The starting design is a 116-residue nanobody (VHH) that sits against a mostly helical face of SdhE, an FAD assembly factor from Paracoccaceae. None of the binders here has been made or tested; their structures and binding effects are all predictions.

Target: MDSVFATGVAAAAPEASDRLKRLRLRCWRRGTREMDLILGPYADGPLGELDPDALDEFERLIEAEDQDLYRWVSAQAAPPPDLAPAVLRIRAHLGVG

Starting design: QVQLVESGGGLVRTGGSLRLSCAASGSITTFSVAKWYRQAPGLQREWIATILDSKFADYASSVEGRFTGSRENEETVYLYLNNLEPEDTAVYYCEVVVSRTGESYWGQGTQVTVSS

Co-folded model of the target and the binder:
Amino acid sequence: MDSVFATGVAAAAPEASDRLKRLRLRCWRRGTREMDLILGPYADGPLGELDPDALDEFERLIEAEDQDLYRWVSAQAAPPPDLAPAVLRIRAHLGVG
Amino acid sequence: QVQLVESGGGLVRTGGSLRLSCAASGSITTFSVAKWYRQAPGLQREWIATILDSKFADYASSVEGRFTGSRENEETVYLYLNNLEPEDTAVYYCEVVVSRTGESYWGQGTQVTVSS
Repeated sequence: MDSVFATGVAAAAPEASDRLKRLRLRCWRRGTREMDLILGPYADGPLGELDPDALDEFERLIEAEDQDLYRWVSAQAAPPPDLAPAVLRIRAHLGVG
Repeated sequence: QVQLVESGGGLVRTGGSLRLSCAASGSITTFSVAKWYRQAPGLQREWIATILDSKFADYASSVEGRFTGSRENEETVYLYLNNLEPEDTAVYYCEVVVSRTGESYWGQGTQVTVSS
């Protein structure tokens, strides 16, 4: 049985679960403790509740260099407009303005 | 309260294998990943692995292919050390990270000694 379904929202689908686990690992393995603690807890909880478009945005967001990500998430710089919703969700999770 | 205990260290010959374990008491169903580090005498502590589960783990290049991590159950994470060399001699530490808070807990370490 092909486990890929259009709804994608059911967390039990093997491919969707594997995608979330790969993203969690990428978030917990950023190379500095500070970035791990910004992205890791977000990946463990809120990330799994995102709709497919928001999840795609997040995946694009974490392709950015950690210096840029940090400045955006800590409100030291404005994110690119196409990534702003994903950054704002992370700021909300962290309690940053 | 979470208490974290590493075990499984010991003395082995070059080429030998060991299984380290990292066991939490209390509830560890909330921890996200386990990380392994080692510290050889006179050196800085070195990250060696981050383990979500058996399928999703990353390793330092110095141990990749020889060390394998797994999560046996909600309380215990293992690190399998294969093809050990004298350079692997170190105290091995486990850190678990609690999912929602990002709080980390460390064990006291387990000694691995590889003789030639």

Numbering is sequential along each chain and follows no antibody scheme. The binder's Ser32, Val33, Lys35 and Val97 gather around the target's Trp28, while CDR2 covers the target from Asp18 to Arg29. Salt bridges join binder Lys35, Asp53, Lys55 and Glu95 to target Asp36, Lys21, Asp18 and Arg33, respectively. Each variant is made from, and compared with, the incumbent, the best design so far.

The first variant combines Leu52Thr, Asp53Phe and Ser104Leu. Leu52 lies against the target's Lys21 and Arg24, Asp53 pairs with Lys21, and Ser104 hydrogen-bonds to Arg33. Through these edits, predicted affinity falls sharply. No reliable binding mode emerges, and the incumbent stays. Removing the charge partner of Lys21 while shrinking its hydrophobic neighbor is one plausible cause.

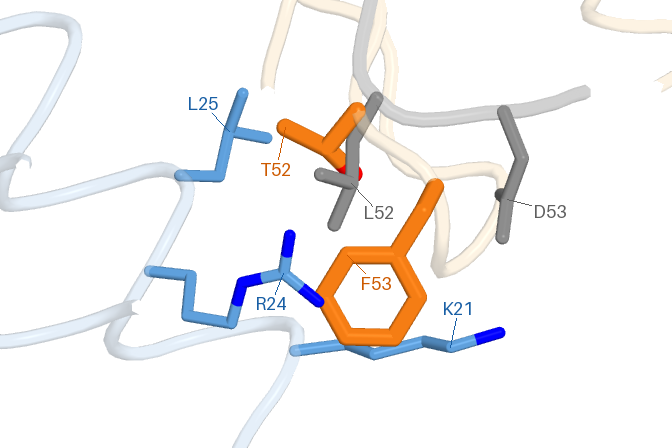
Leu52Thr and Asp53Phe overlaid on the earlier pose near target Lys21, Arg24 and Leu25, with old side chains gray, new ones orange and target residues blue. These views use one predicted model apiece and draw its polar contacts as dashes; the discussion ignores those that don't recur across predictions.

Next come Ile28Gly, Val97Arg and Arg100Ala. Of the old residues, only Val97 in CDR3 has a steady contact, with the target's Trp28. The predicted consequence is weaker binding. The complex is too uncertain to read, but Arg97 may bring an unwelcome charge into a hydrophobic contact, and Gly28 may loosen CDR1.

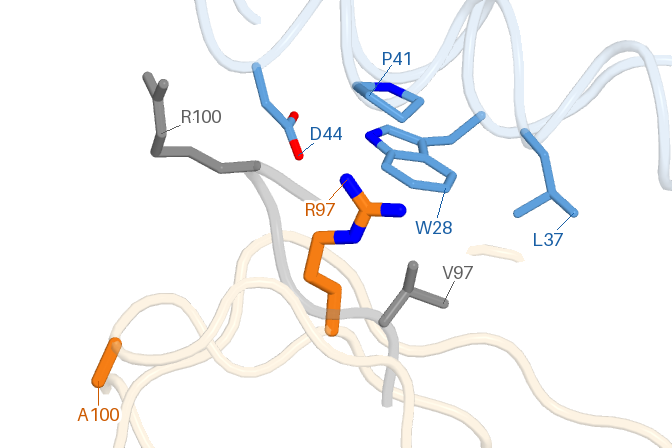
Val97Arg and Arg100Ala with target Trp28, Leu37, Pro41 and Asp44.

Val33Tyr enlarges a CDR1 residue that rests on the target's Trp28. As far as predicted binding goes, the edit is highly detrimental. The variant finds no settled position, which suggests that the space beside the indole ring fits a valine but not a bulky aromatic.

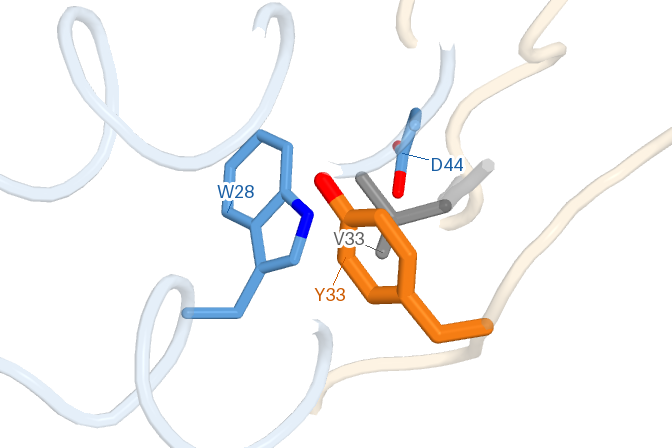
Val33Tyr with target Trp28 and Asp44.

Leu52Ile, Phe56Tyr and Asp58Pro all fall in CDR2. Leu52 meets the target's Lys21 and Arg24, Phe56 spans Asp18, Lys21 and Arg22, and Asp58 touches Leu25 and Arg29. In the model, the edits render the binder far less sticky toward the target. Its placement becomes uncertain. Proline could distort the backbone, though the two milder edits cannot be cleared.

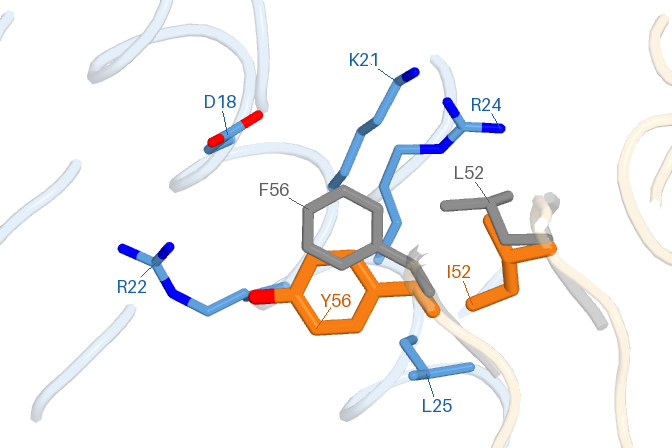
Phe56Tyr and Leu52Ile overlaid on the earlier pose, with target Asp18, Lys21, Arg22, Arg24 and Leu25.

Asp58Trp, Ser99Gly and Ser104Arg replace binder residues that contact, in turn, the target's Leu25 and Arg29, its Asp44, and its Arg33. Introducing them greatly decreases the computed affinity. There is no dependable structure to inspect, but losing an acid near Arg29 and adding a base near Arg33 would both suit this positive surface poorly.

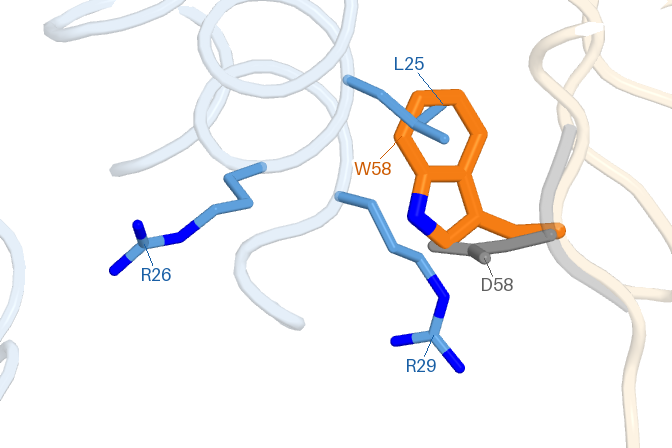
Asp58Trp overlaid on the earlier pose, with target Leu25, Arg26 and Arg29.

Gly102Ile adds a side chain where CDR3 only grazes the target's Leu37 and Pro41. With this edit, predicted affinity holds about steady. Ile102 rests on Pro41, and the binder's Leu52 picks up target Leu25. The contacts do not explain why this brings no gain, and the edit is not kept.

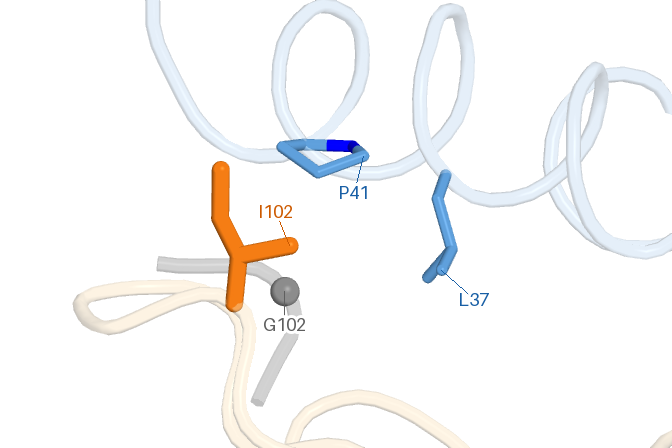
Gly102Ile with target Leu37 and Pro41.

Ser104Phe, on its own, replaces the CDR3 serine that hydrogen-bonds to the target's Arg33. The computed consequence is that binding improves. Phe104 lies against both Arg33 and Leu37. Covering the leucine and the arginine's aliphatic stem is probably worth more than an exposed hydrogen bond that water can replace. This variant becomes the incumbent.

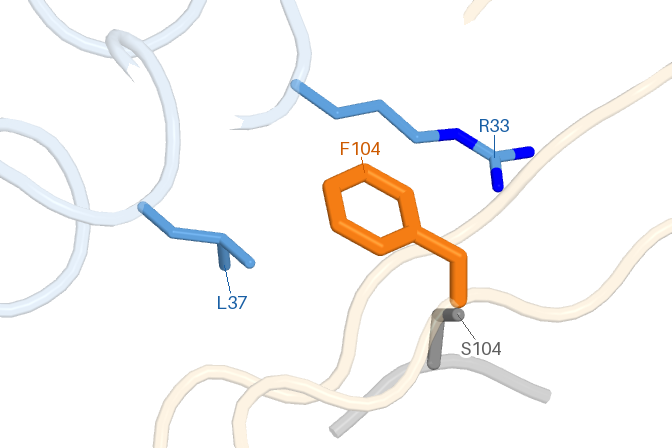
Ser104Phe with target Arg33 and Leu37.

Thr29Ser, Val97Tyr and Phe104Ile follow. Thr29 has no lasting target contact, Val97 touches Trp28, and Phe104 covers Arg33 and Leu37. For predicted binding, the combination is detrimental. Tyr97 reaches the target's Trp28, Leu37 and Pro41, and Ile104 keeps the phenylalanine's partners. Binder Leu52 gains Leu25, and Asp58 forms a salt bridge with Arg29. However, binder Ser32 comes away from Trp28 and Thr50 from Arg29, so the tyrosine may shift the binder in a way these neighbors do not accommodate. The incumbent stays.

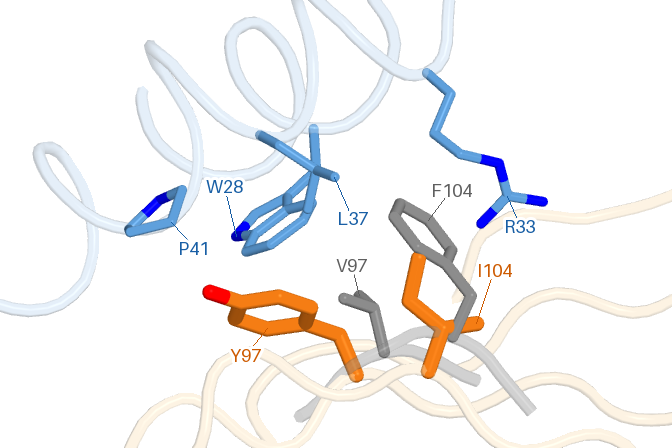
Val97Tyr and Phe104Ile with target Trp28, Arg33, Leu37 and Pro41.

Thr29Ser is then tried alone, at a CDR1 position with no regular target partner. It leaves the modelled binder no more or less sticky. Ser29 also stays clear of the target, so the previous loss more likely involves position 97 or 104. The edit is not carried forward.

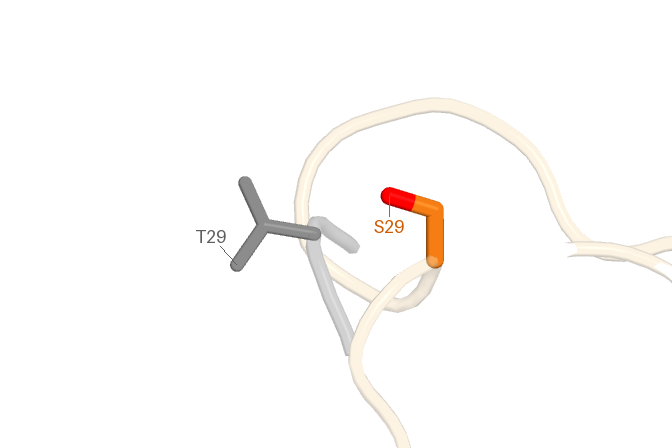
Thr29Ser, with no target residue near enough to draw.

Thr50Asn changes a CDR2 residue that nestles against the target's Leu25 and Arg29. Introducing it decreases the predicted affinity. Asn50 only brushes Leu25, Trp28 and Arg29, and a new salt bridge from binder Asp58 to Arg29 does not compensate. In this setting, the amide seems to give up threonine's close fit without finding a hydrogen bond in return.

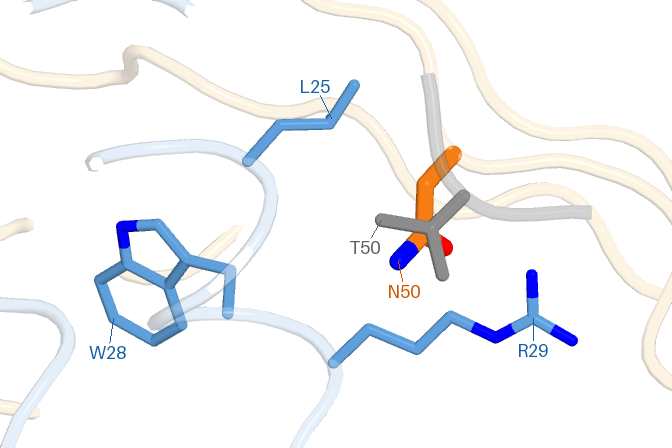
Thr50Asn with target Leu25, Trp28 and Arg29.

Phe56Asn, Ser99Gly and Phe104Ile come together. Phe56 lies across the target's Asp18, Lys21 and Arg22, Ser99 hydrogen-bonds to Asp44, and Phe104 covers Arg33 and Leu37. Through these edits, expected affinity drops steeply. No clear binding mode remains, perhaps because the CDR2 ring and a CDR3 hydrogen bond disappear at once.

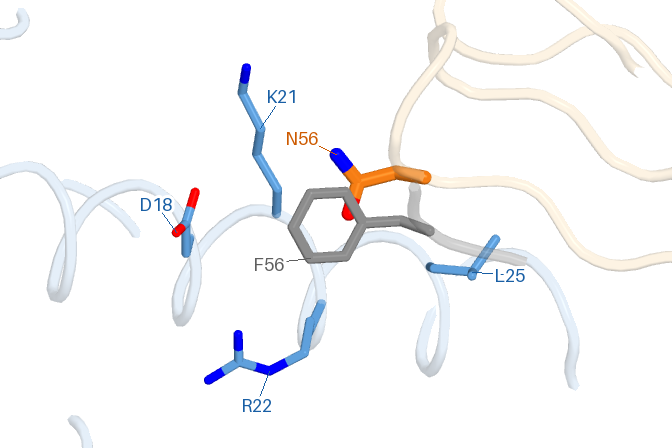
Phe56Asn with target Asp18, Lys21, Arg22 and Leu25.

Ser32Tyr replaces a small CDR1 residue that touches the target's Trp28 and hydrogen-bonds to Asp44. In the prediction, binding worsens greatly. The binder cannot be placed with any certainty. With its present neighbors, the ring may have no good place to go, and the serine's hydrogen bond is forfeited.

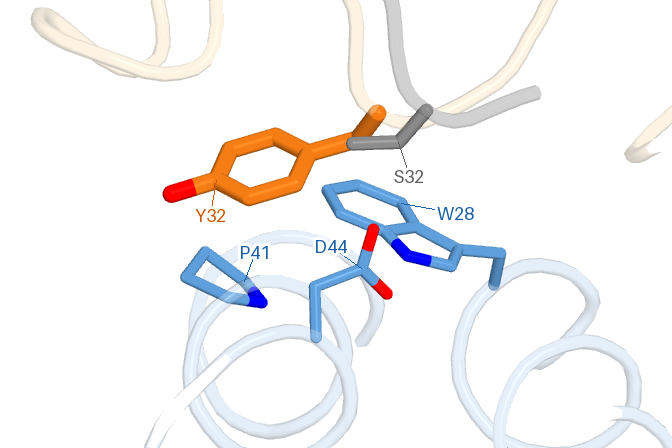
Ser32Tyr with target Trp28, Pro41 and Asp44.

Ser32Tyr, Thr50Asn and Val97Tyr are now combined. Ser32 contacts the target's Trp28 and Asp44, Thr50 its Leu25 and Arg29, and Val97 its Trp28. As far as predicted binding goes, the set is beneficial. Asn50 hydrogen-bonds to the Trp28 backbone, Tyr97 spreads over Trp28, Leu37 and Pro41, and Tyr32 just skims Arg24. Binder Phe104 also reaches Trp28, while Ser99 loses its hydrogen bond to Asp44.

Each of these edits has already appeared in a losing variant, two of them alone, so they seem to depend on one another. A small shift around Trp28 may make room for both tyrosines and bring the backbone within reach of Asn50. All three pass into the new incumbent.

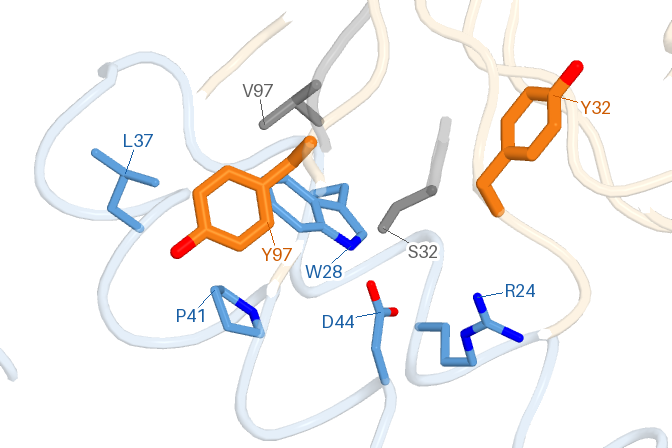
Val97Tyr and Ser32Tyr with target Arg24, Trp28, Leu37, Pro41 and Asp44.

The next edits are Asn50Thr, Phe56Met and Phe104Ile. Asn50 binds the backbone of the target's Trp28, Phe56 covers Asp18, Lys21, Arg22 and Leu25, and Phe104 touches Trp28, Arg33 and Leu37. They render the binder much less sticky in the model, which offers no trustworthy placement. Restoring threonine may undo the cooperation just seen, and flexible methionine may stand in poorly for a flat ring.

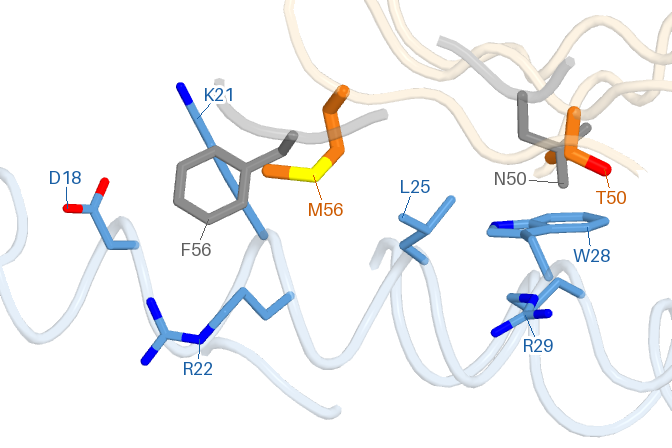
Phe56Met and Asn50Thr with target Asp18, Lys21, Arg22, Leu25, Trp28 and Arg29.

Thr30Arg and Arg100Ala, at positions without steady target contacts, accompany Phe104Ile, where the ring meets the target's Trp28, Arg33 and Leu37. Introducing them increases the computed affinity. Arg30 and Ala100 still have no steady partners, and Ile104 keeps only Leu37. The contacts do not account for the gain, and no single edit can be credited. This variant takes over as the incumbent.

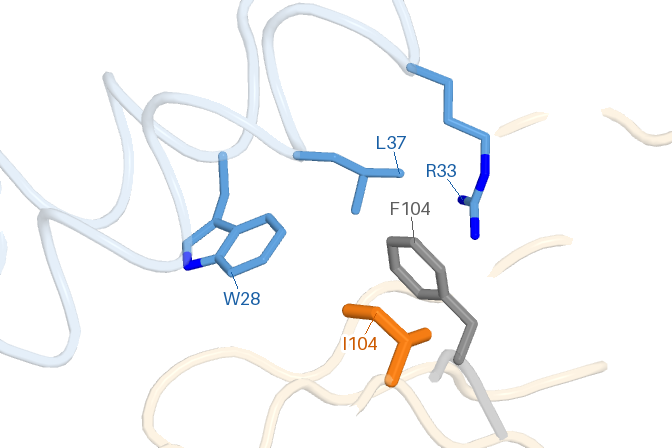
Phe104Ile with target Trp28, Arg33 and Leu37.

Leu52Glu, Phe56Trp and Ser99Asn are tried together. Leu52 leans on the target's Lys21, Phe56 covers Asp18, Lys21, Arg22 and Leu25, and Ser99 hydrogen-bonds to the Asp44 backbone. With these edits, predicted affinity falls sharply, and the binder has no well-defined seat. Glutamate could in principle pair with Lys21, but hydrophobic cover may matter more there, and tryptophan may be too large for the Phe56 site.

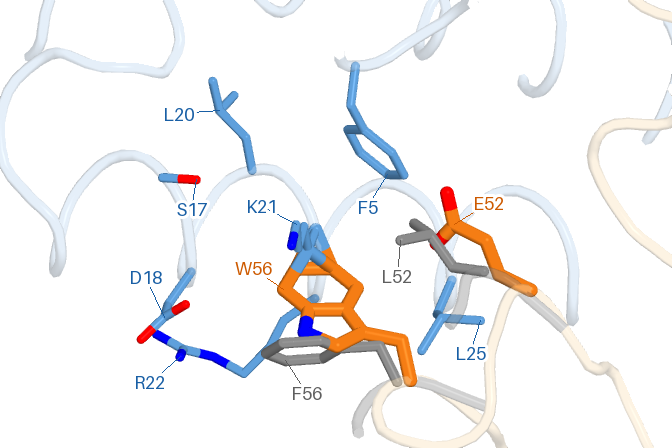
Phe56Trp and Leu52Glu with target Phe5, Ser17, Asp18, Leu20, Lys21, Arg22 and Leu25.

Tyr32Phe, Lys55Ser and Phe56Tyr form the next variant. Tyr32 now rests on the target's Arg24 and Asp44, Lys55 pairs with Asp18, and Phe56 covers the patch from Asp18 to Leu25. The expected consequence is far weaker binding. The arrangement is again unresolved. The lost salt bridge is a likely contributor, though removing a hydroxyl at 32 or adding one at 56 could also matter.

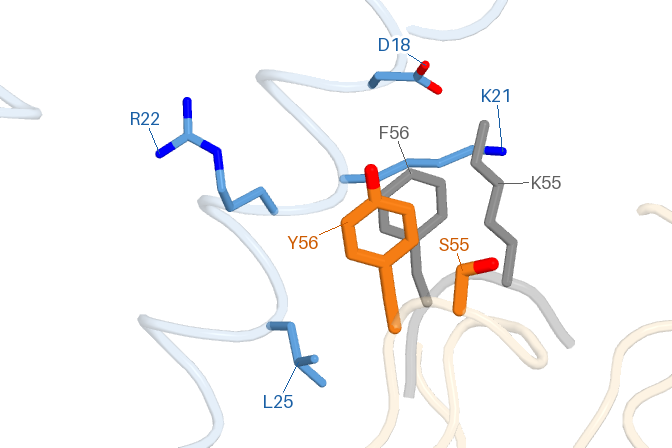
Phe56Tyr and Lys55Ser with target Asp18, Lys21, Arg22 and Leu25.

Asn50Asp, Asp58Gly and Tyr97Trp alter the residues that hold, respectively, the target's Trp28 backbone, its Arg29, and its Trp28, Pro41 and Asp44. For predicted binding, they are strongly detrimental. The binder moves to another surface, where Trp97 meets target Pro79, Ala84 and Leu88, Asp50 grazes Leu88 and Gly97, and Gly58 grazes Ala92. Aspartate cannot donate a hydrogen bond as asparagine does, which together with the larger ring may spoil the original fit. The incumbent stays.

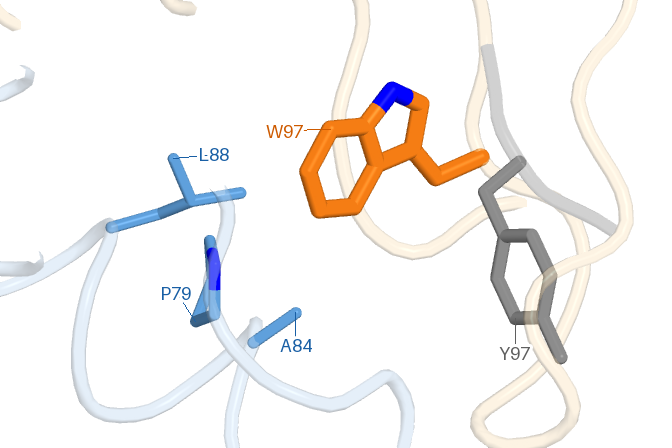
Tyr97Trp, with the two binders superimposed, beside target Pro79, Ala84 and Leu88.

The best design overall carries Thr30Arg, Ser32Tyr, Thr50Asn, Val97Tyr, Arg100Ala and Ser104Ile. It is predicted to bind far better than the starting design, with a confidently modelled interface.

Final design: QVQLVESGGGLVRTGGSLRLSCAASGSITRFYVAKWYRQAPGLQREWIANILDSKFADYASSVEGRFTGSRENEETVYLYLNNLEPEDTAVYYCEVYVSATGEIYWGQGTQVTVSS

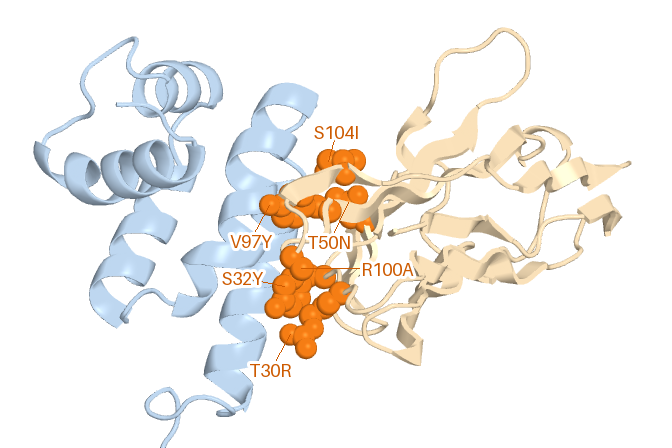
The whole final complex, with the target pale blue, the binder pale orange and side chains that differ from the start as orange spheres.

The predictions favor a binder built around the target's Trp28. That means a compact Val33 against the ring, Lys35 and Asn50 hydrogen-bonding to its backbone, and Tyr97 extending toward Pro41 and Asp44. Tyr32, Asn50 and Tyr97 are favored as a set. Position 104 does well with a hydrophobic side chain on target Leu37, first phenylalanine and, in the final context, isoleucine.

Around this core, the favored design keeps Phe56 over target Asp18, Lys21, Arg22 and Leu25, Leu52 on Lys21, Trp47 and Asp58 against Arg29, and Ser99 bonded to the Asp44 backbone. It also keeps the charge pairs from binder Lys35, Asp53, Lys55 and Glu95 to target Asp36, Lys21, Asp18 and Arg33.

The predictions argue against tyrosine at 33, and against Tyr32 or Asn50 introduced alone. Every variant that changes Leu52, Asp53, Lys55, Phe56, Asp58 or Ser99 also fares far worse, though always alongside other edits, so these residues are best left in place even if none is individually shown to be essential.